# A helical minibinder against a predicted DNA-binding protein

## The starting design and its site

The starting design was a 63-residue minibinder that laid two helices against a loop-rich surface of its target, a predicted DNA-binding protein.

Target sequence: MNIEEIRDFCLSLQGTTESFPFDETTLVFKVMGKMYCLMNLEGEPGVSLKNTPDKVLEMREQYDCVIEAYHMNKVHWNTVMIDHPLPDAKLREWITDSYELVVSGLTRKLREELKNIKI

Starting binder: HMSKEEIVKHLRKIHNALKGVVIEAEEDLEEKGKLTKEAEKEIDKVVKALAEFRRIIEEYKAS

Predicted structure:
Amino acid sequence: MNIEEIRDFCLSLQGTTESFPFDETTLVFKVMGKMYCLMNLEGEPGVSLKNTPDKVLEMREQYDCVIEAYHMNKVHWNTVMIDHPLPDAKLREWITDSYELVVSGLTRKLREELKNIKI
Amino acid sequence: HMSKEEIVKHLRKIHNALKGVVIEAEEDLEEKGKLTKEAEKEIDKVVKALAEFRRIIEEYKAS
């Protein structure tokens, strides 16, 4: 998947917003104010995604394109290098996993508010 | 003597390190149930300062 396809997929997930909170080249996707995906637009191409600590390590072992996250908590974040071969379905799965993990950590009130956001 | 390019490279590394620490601190507070609205406001101030710092670095590069 390329940068535009990744952006479009993230924005298809309910309640997703995009912004540049830290600089002009790191595109950040949030749900209910919580980051689940960071995308580098310049330099080394990569998408940083959240998962459980065990899954993070498993992904690094199983996939050459998965490395320690750039400039983030390496316990819960991986960077997926998008200049390496990876089935599109797998990247969509990992983006979805990150989104769902973050949503699962929301308060009940925020999860209810999320359900009311129109697509 | 450190070149302009070397200075910019170091400043970008510092910005990236600060970004990483701020993200980790927010996540830690959230996991411990301590991410109050007040804490969120203070973190937002730091994030905005980081964005301004990066903007100044890039202006220096372009000058």

Nothing was tested at the bench: all structures and effects on binding were a model's predictions.

Along binder helix 1, His15 hydrogen-bonded to the backbone of target Phe22 and rested against Asp23. Binder Asn16 met target His71, Lys19 lay on target Phe22, and Ile23 touched target Phe22, Met35 and Met72. Binder Glu27 formed a salt bridge with target Lys50 and a hydrogen bond with Trp77, while Glu30 paired with target Lys34. On helix 2, binder Glu40 also paired with that lysine, Val47 covered target Pro21 and Phe22, and Arg54 leaned on target Asp23.

A script chose the swaps, all in the binder. Each mutant was built from and compared with the best design so far, called the parent sequence.

## Helix 1 and its neighbours on helix 2

The predicted grip of the p.Glu30Asp mutant loosened. Glu30 had lain against target Lys34 and paired with its charge. Aspartate keeps the charge on a shorter arm, so reach may have mattered, but the mutant could not be placed reliably enough to tell.

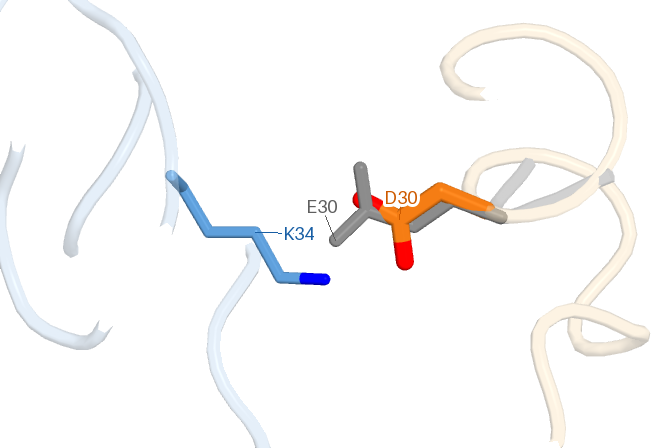
Binder p.Glu30Asp, overlaid on the parent's pose beside target Lys34, with the old side chain gray, the new one orange and the target's residues blue. Each close-up shows one of several predicted models, with close polar atoms joined by dashes; some don't hold up in repeat predictions, and the text doesn't count them.

With p.Asn16Gln swapped in, the design ended up a weaker predicted binder. Glutamine lengthened the amide side chain that had touched target His71. The resulting pose was uncertain, leaving the cause unclear.

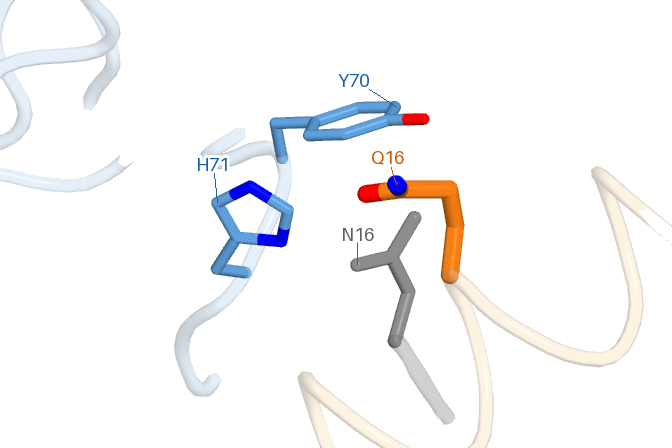
Binder p.Asn16Gln near target Tyr70 and His71.

Computationally, the binder carrying p.Lys19Trp and p.Glu31Gln bound far less favorably than the parent sequence. Lys19 had rested on target Phe22, whereas Glu31 only grazed target His76. A bulky indole may have fitted poorly, but no dependable pose emerged and neither swap was tested alone.

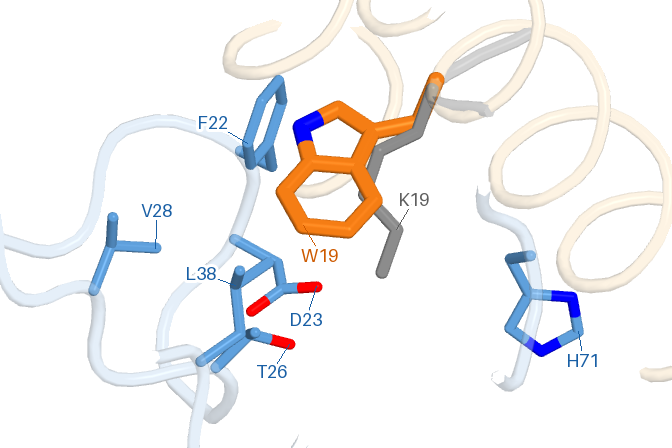
Binder p.Lys19Trp, overlaid on the parent's pose near target Phe22, Asp23, Thr26 and His71.

The modelled hold of the mutant with p.Asn16Tyr and p.Leu50Met weakened. Tyr16 kept the contact with target His71, and Met50 on helix 2 settled against target Phe22, which leucine had hardly reached. Binder Gly20 also gained a backbone hydrogen bond with target His71. These added contacts did not explain the decline.

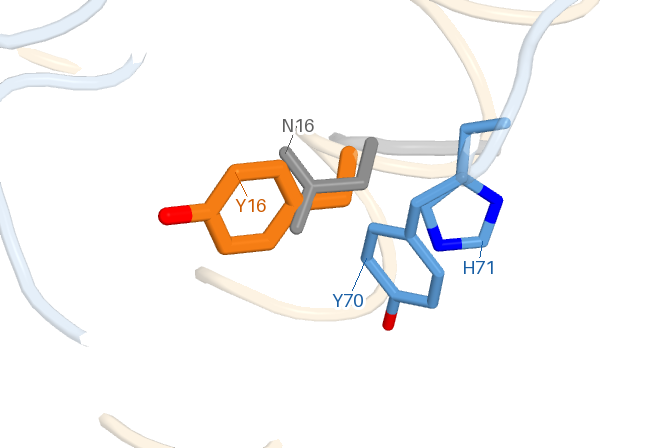
Binder p.Asn16Tyr beside target Tyr70 and His71.

Swapping in p.His15Tyr and p.Leu50Ile gave a weaker binder in the model. His15 had bonded to the backbone of target Phe22, a residue that Leu50 merely brushed. Tyrosine cannot reproduce histidine's hydrogen-bonding geometry, a possible cause, although the paired swaps and an unreliable pose left this unsettled.

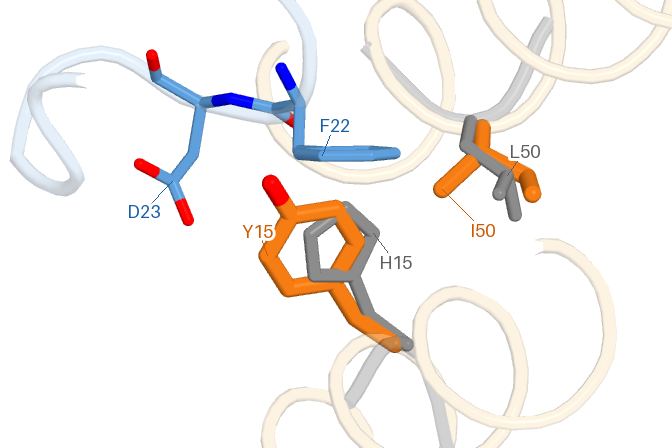
Binder p.His15Tyr and p.Leu50Ile, overlaid on the parent's pose near target Phe22 and Asp23.

By computation, the binder carrying p.Glu30Gln and p.Val47Ser bound far more favorably than the parent sequence, and both swaps were carried forward. Gln30 gave up the salt bridge with target Lys34 but still lay against it, and now touched target Met35 and hydrogen-bonded to its backbone. A neutral amide can both donate and accept hydrogen bonds, which may have suited this strand. The smaller Ser47 stayed against target Pro21 and Phe22.

Elsewhere, binder Lys19 gained a salt bridge with target Asp23 and a hydrogen bond to Thr26, and binder Val22 reached target Phe22. Binder Asn16 left target His71, and Ile23 left target Met35. The spread of changes suggested that the binder had reseated.

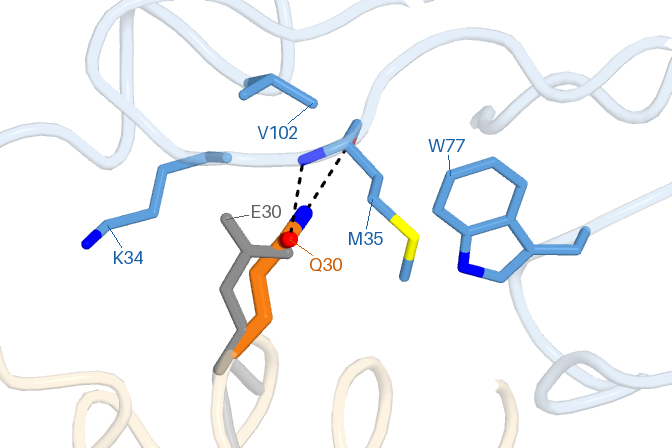
Binder p.Glu30Gln near target Lys34, Met35, Trp77 and Val102, with the old binder overlaid on the new pose.

## The target's Trp77 patch and Phe22 loop

The predicted grip of the p.Glu27Leu mutant tightened, and it became the parent sequence. Glu27 had contacted target Met72, Asn73 and Trp77, hydrogen-bonding to Trp77 and the Asn73 backbone. Leucine surrendered those bonds and nestled among target Met35, Met72 and Trp77. This greasy patch probably suited a hydrocarbon better than a carboxylate, which is costly to pull out of water. Binder Ala51 also gained a backbone hydrogen bond with target Phe22, and Lys19 reached target His71.

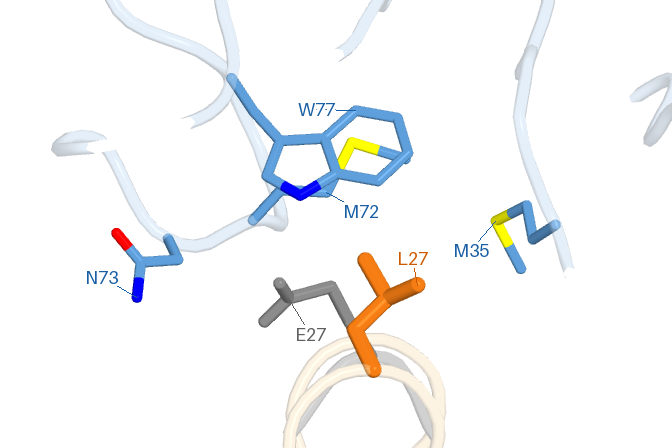
Binder p.Glu27Leu among target Met35, Met72, Asn73 and Trp77.

With p.Ala51Ser swapped in, the design was predicted to bind much like the parent sequence, which was retained. Serine at this helix 2 position still touched target Phe22 but lost the backbone hydrogen bond, suggesting that this bond was dispensable.

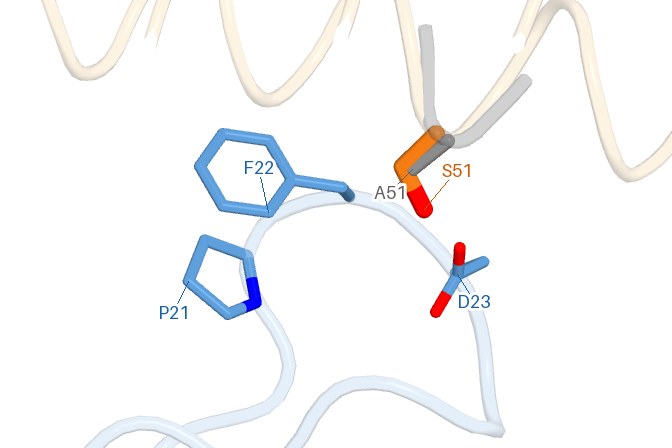
Binder p.Ala51Ser beside target Pro21, Phe22 and Asp23.

In the model, the binder carrying p.Glu24Gln and p.Leu27Phe bound far less favorably than the parent sequence. Gln24 closed in on target His71, which glutamate had only skimmed. Phe27 kept leucine's partners and added target Asn73, but binder Ile23 lost target Met72 and Lys19 lost target His71. The larger ring may have pushed its neighbours away, though the two swaps were not separated.

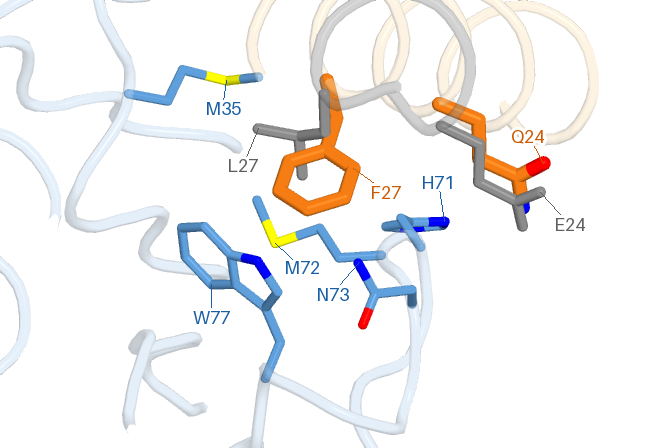
Binder p.Leu27Phe and p.Glu24Gln with target Met35, His71, Met72, Asn73 and Trp77.

The computed grip of the p.His15Ala mutant loosened sharply. Histidine had bonded to the backbone of target Phe22 and lain against Asp23, whereas alanine made no lasting contact. Binder Ala51 also came away from target Phe22, so His15 probably helped hold this loop against both helices.

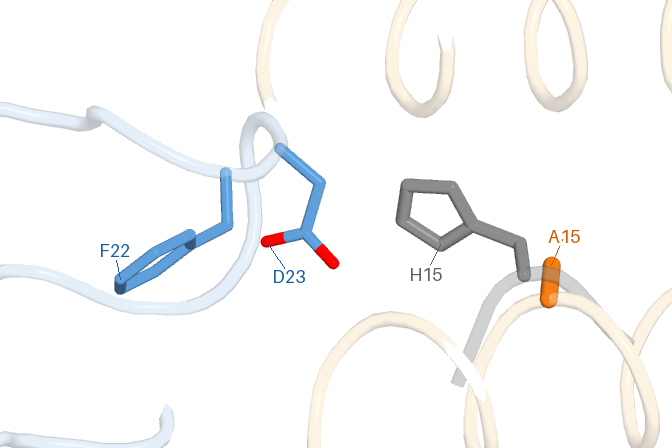
Binder p.His15Ala beside target Phe22 and Asp23.

Swapping in p.Lys19Tyr left a weaker predicted binder. Tyrosine still touched target Phe22, Thr26 and His71, but lacked lysine's salt bridge with target Asp23 and hydrogen bond to Thr26. A rigid ring may have fitted this spot too awkwardly to make up for them.

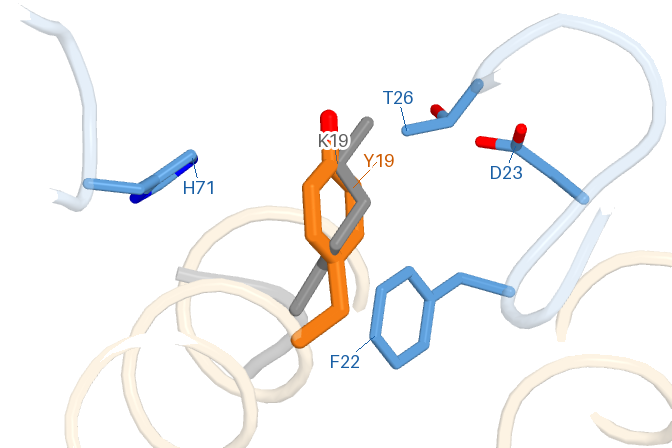
Binder p.Lys19Tyr among target Phe22, Asp23, Thr26 and His71.

Computationally, the binder carrying p.Glu24Lys and p.Ser47Val bound much less favorably than the parent sequence. Lys24, like glutamate, scarcely met target His71. The restored valine kept target Phe22 but lost Pro21, while binder His15 lost its hold on the loop and Lys19 slipped off target Phe22. This hinted that serine's small size helped the loop seat, although the lysine could also have contributed.

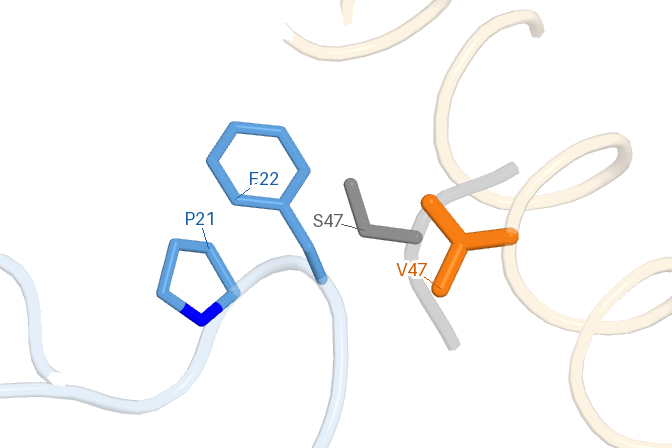
Binder p.Ser47Val beside target Pro21 and Phe22.

## Around target His71 and the charged rim

The modelled hold of the mutant with p.Lys19Gly and p.Glu31Asp slackened. Glycine retained only a glancing touch on target Phe22 from lysine's network, and binder His15 lost its hydrogen bond. Asp31 preserved the salt bridge that Glu31 now made with target Lys50 and added a hydrogen bond to target Trp77. Glycine, which leaves a gap and destabilizes helices, was the likelier cause, but was not tested alone.

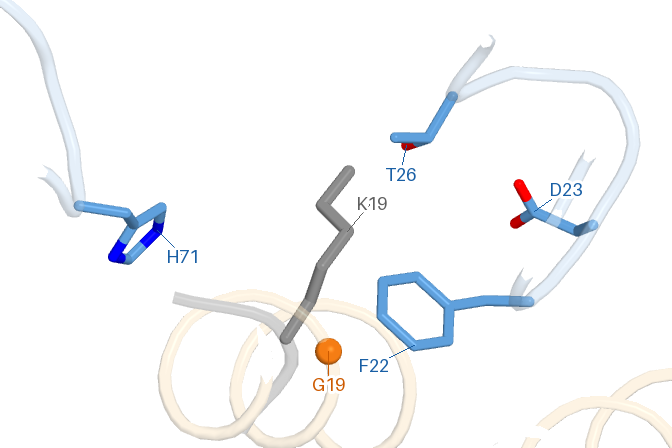
Binder p.Lys19Gly near target Phe22, Asp23, Thr26 and His71.

With p.Lys19Met and p.Glu24Arg swapped in, the design ended up a stronger predicted binder and became the parent sequence. Methionine kept lysine's packing against target Phe22, Thr26 and His71 without its polar bonds. Tyrosine had done the same, so methionine's slim, flexible shape may have fitted better. Arg24 lay along target His71 and Met72, where glutamate had barely reached His71. Either swap, or both, could have supplied the gain.

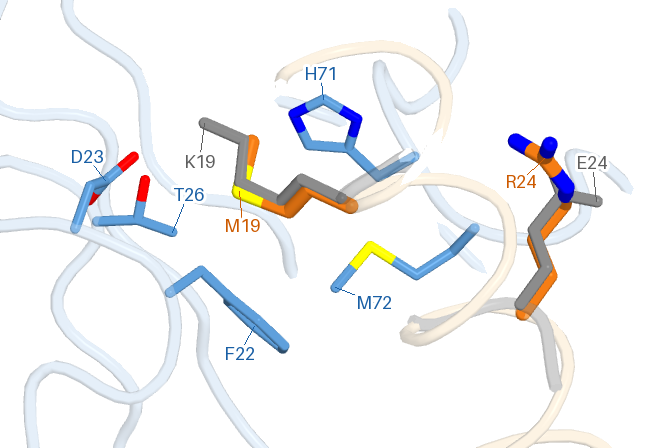
Binder p.Lys19Met and p.Glu24Arg with target Phe22, Asp23, Thr26, His71 and Met72.

By computation, the binder carrying p.Glu31Lys bound comparably to the parent sequence, and the swap was not kept. Reversing the charge removed the salt bridge with target Lys50 and left only a faint contact with target His76. That bridge may have been worth little, or a new hydrogen bond from binder Arg24 to the backbone of target His71 may have compensated.

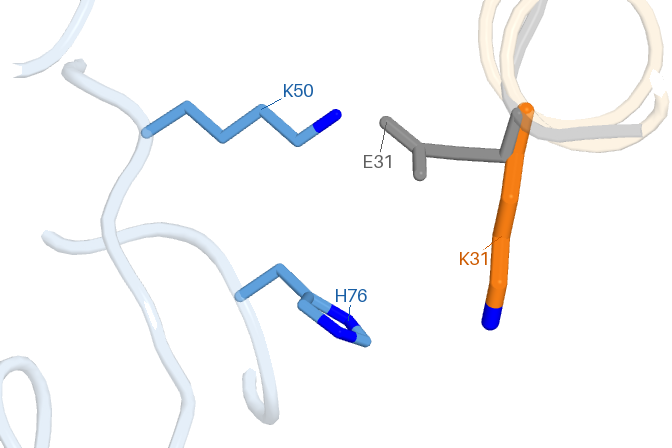
Binder p.Glu31Lys near target Lys50 and His76.

The predicted grip of the p.Glu40Pro mutant loosened greatly. Glu40 had by then only brushed target Gly33 and Lys34. Proline made no stable contact, and binder Arg24 lost target His71. Because proline lacks the backbone hydrogen needed for helical bonding, distortion of helix 2 was a likelier cause than the loss of such light contacts.

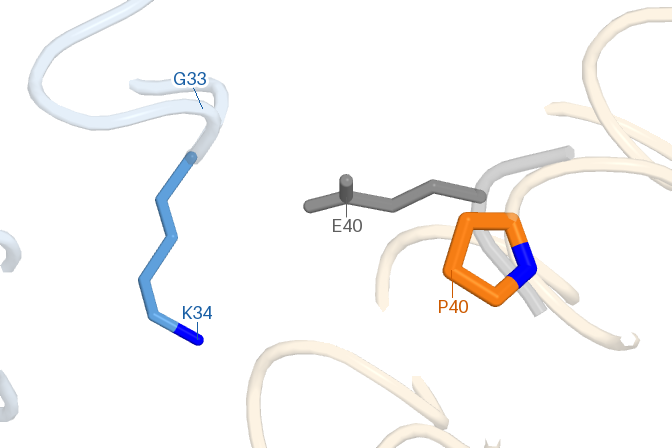
Binder p.Glu40Pro near target Gly33 and Lys34.

## The interface as a whole

The best design carried p.Lys19Met, p.Glu24Arg, p.Glu27Leu, p.Glu30Gln and p.Val47Ser. It was predicted to bind far better than the start, with a confidently modelled interface.

Final binder: HMSKEEIVKHLRKIHNALMGVVIRAELDLQEKGKLTKEAEKEIDKVSKALAEFRRIIEEYKAS

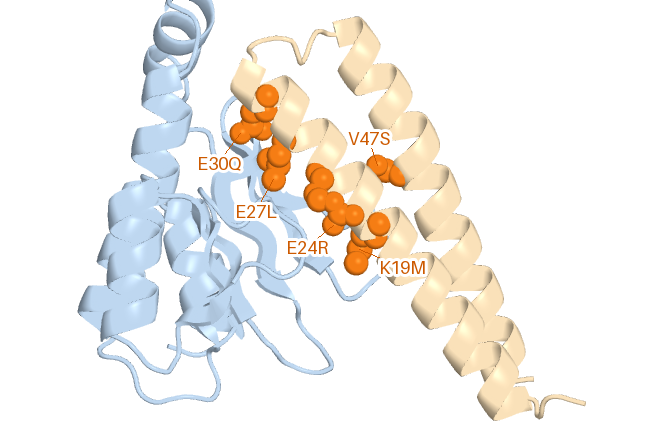
The final complex, with the target pale blue, the binder pale orange and the side chains that differ from the start as orange spheres.

The predictions favored a binder that surrounded target Phe22 and covered the patch of target Met35, Met72 and Trp77. Single swaps gave the clearest support to binder His15, hydrogen-bonded to the loop backbone, and to a medium-sized hydrophobic side chain, leucine, at binder position 27. Paired swaps supported flexible Met19, long Arg24, small Ser47 and a Gln30 amide that reached the target backbone. Binder Val22 and Ile23 added nonpolar packing but were never varied.

The model tolerated serine at binder position 51 and a charge reversal at 31. It disfavored trimming His15, tyrosine at 19 and proline at 40 in helix 2. Tryptophan or glycine at 19 and phenylalanine at 27 also looked best avoided, though each appeared only alongside another swap.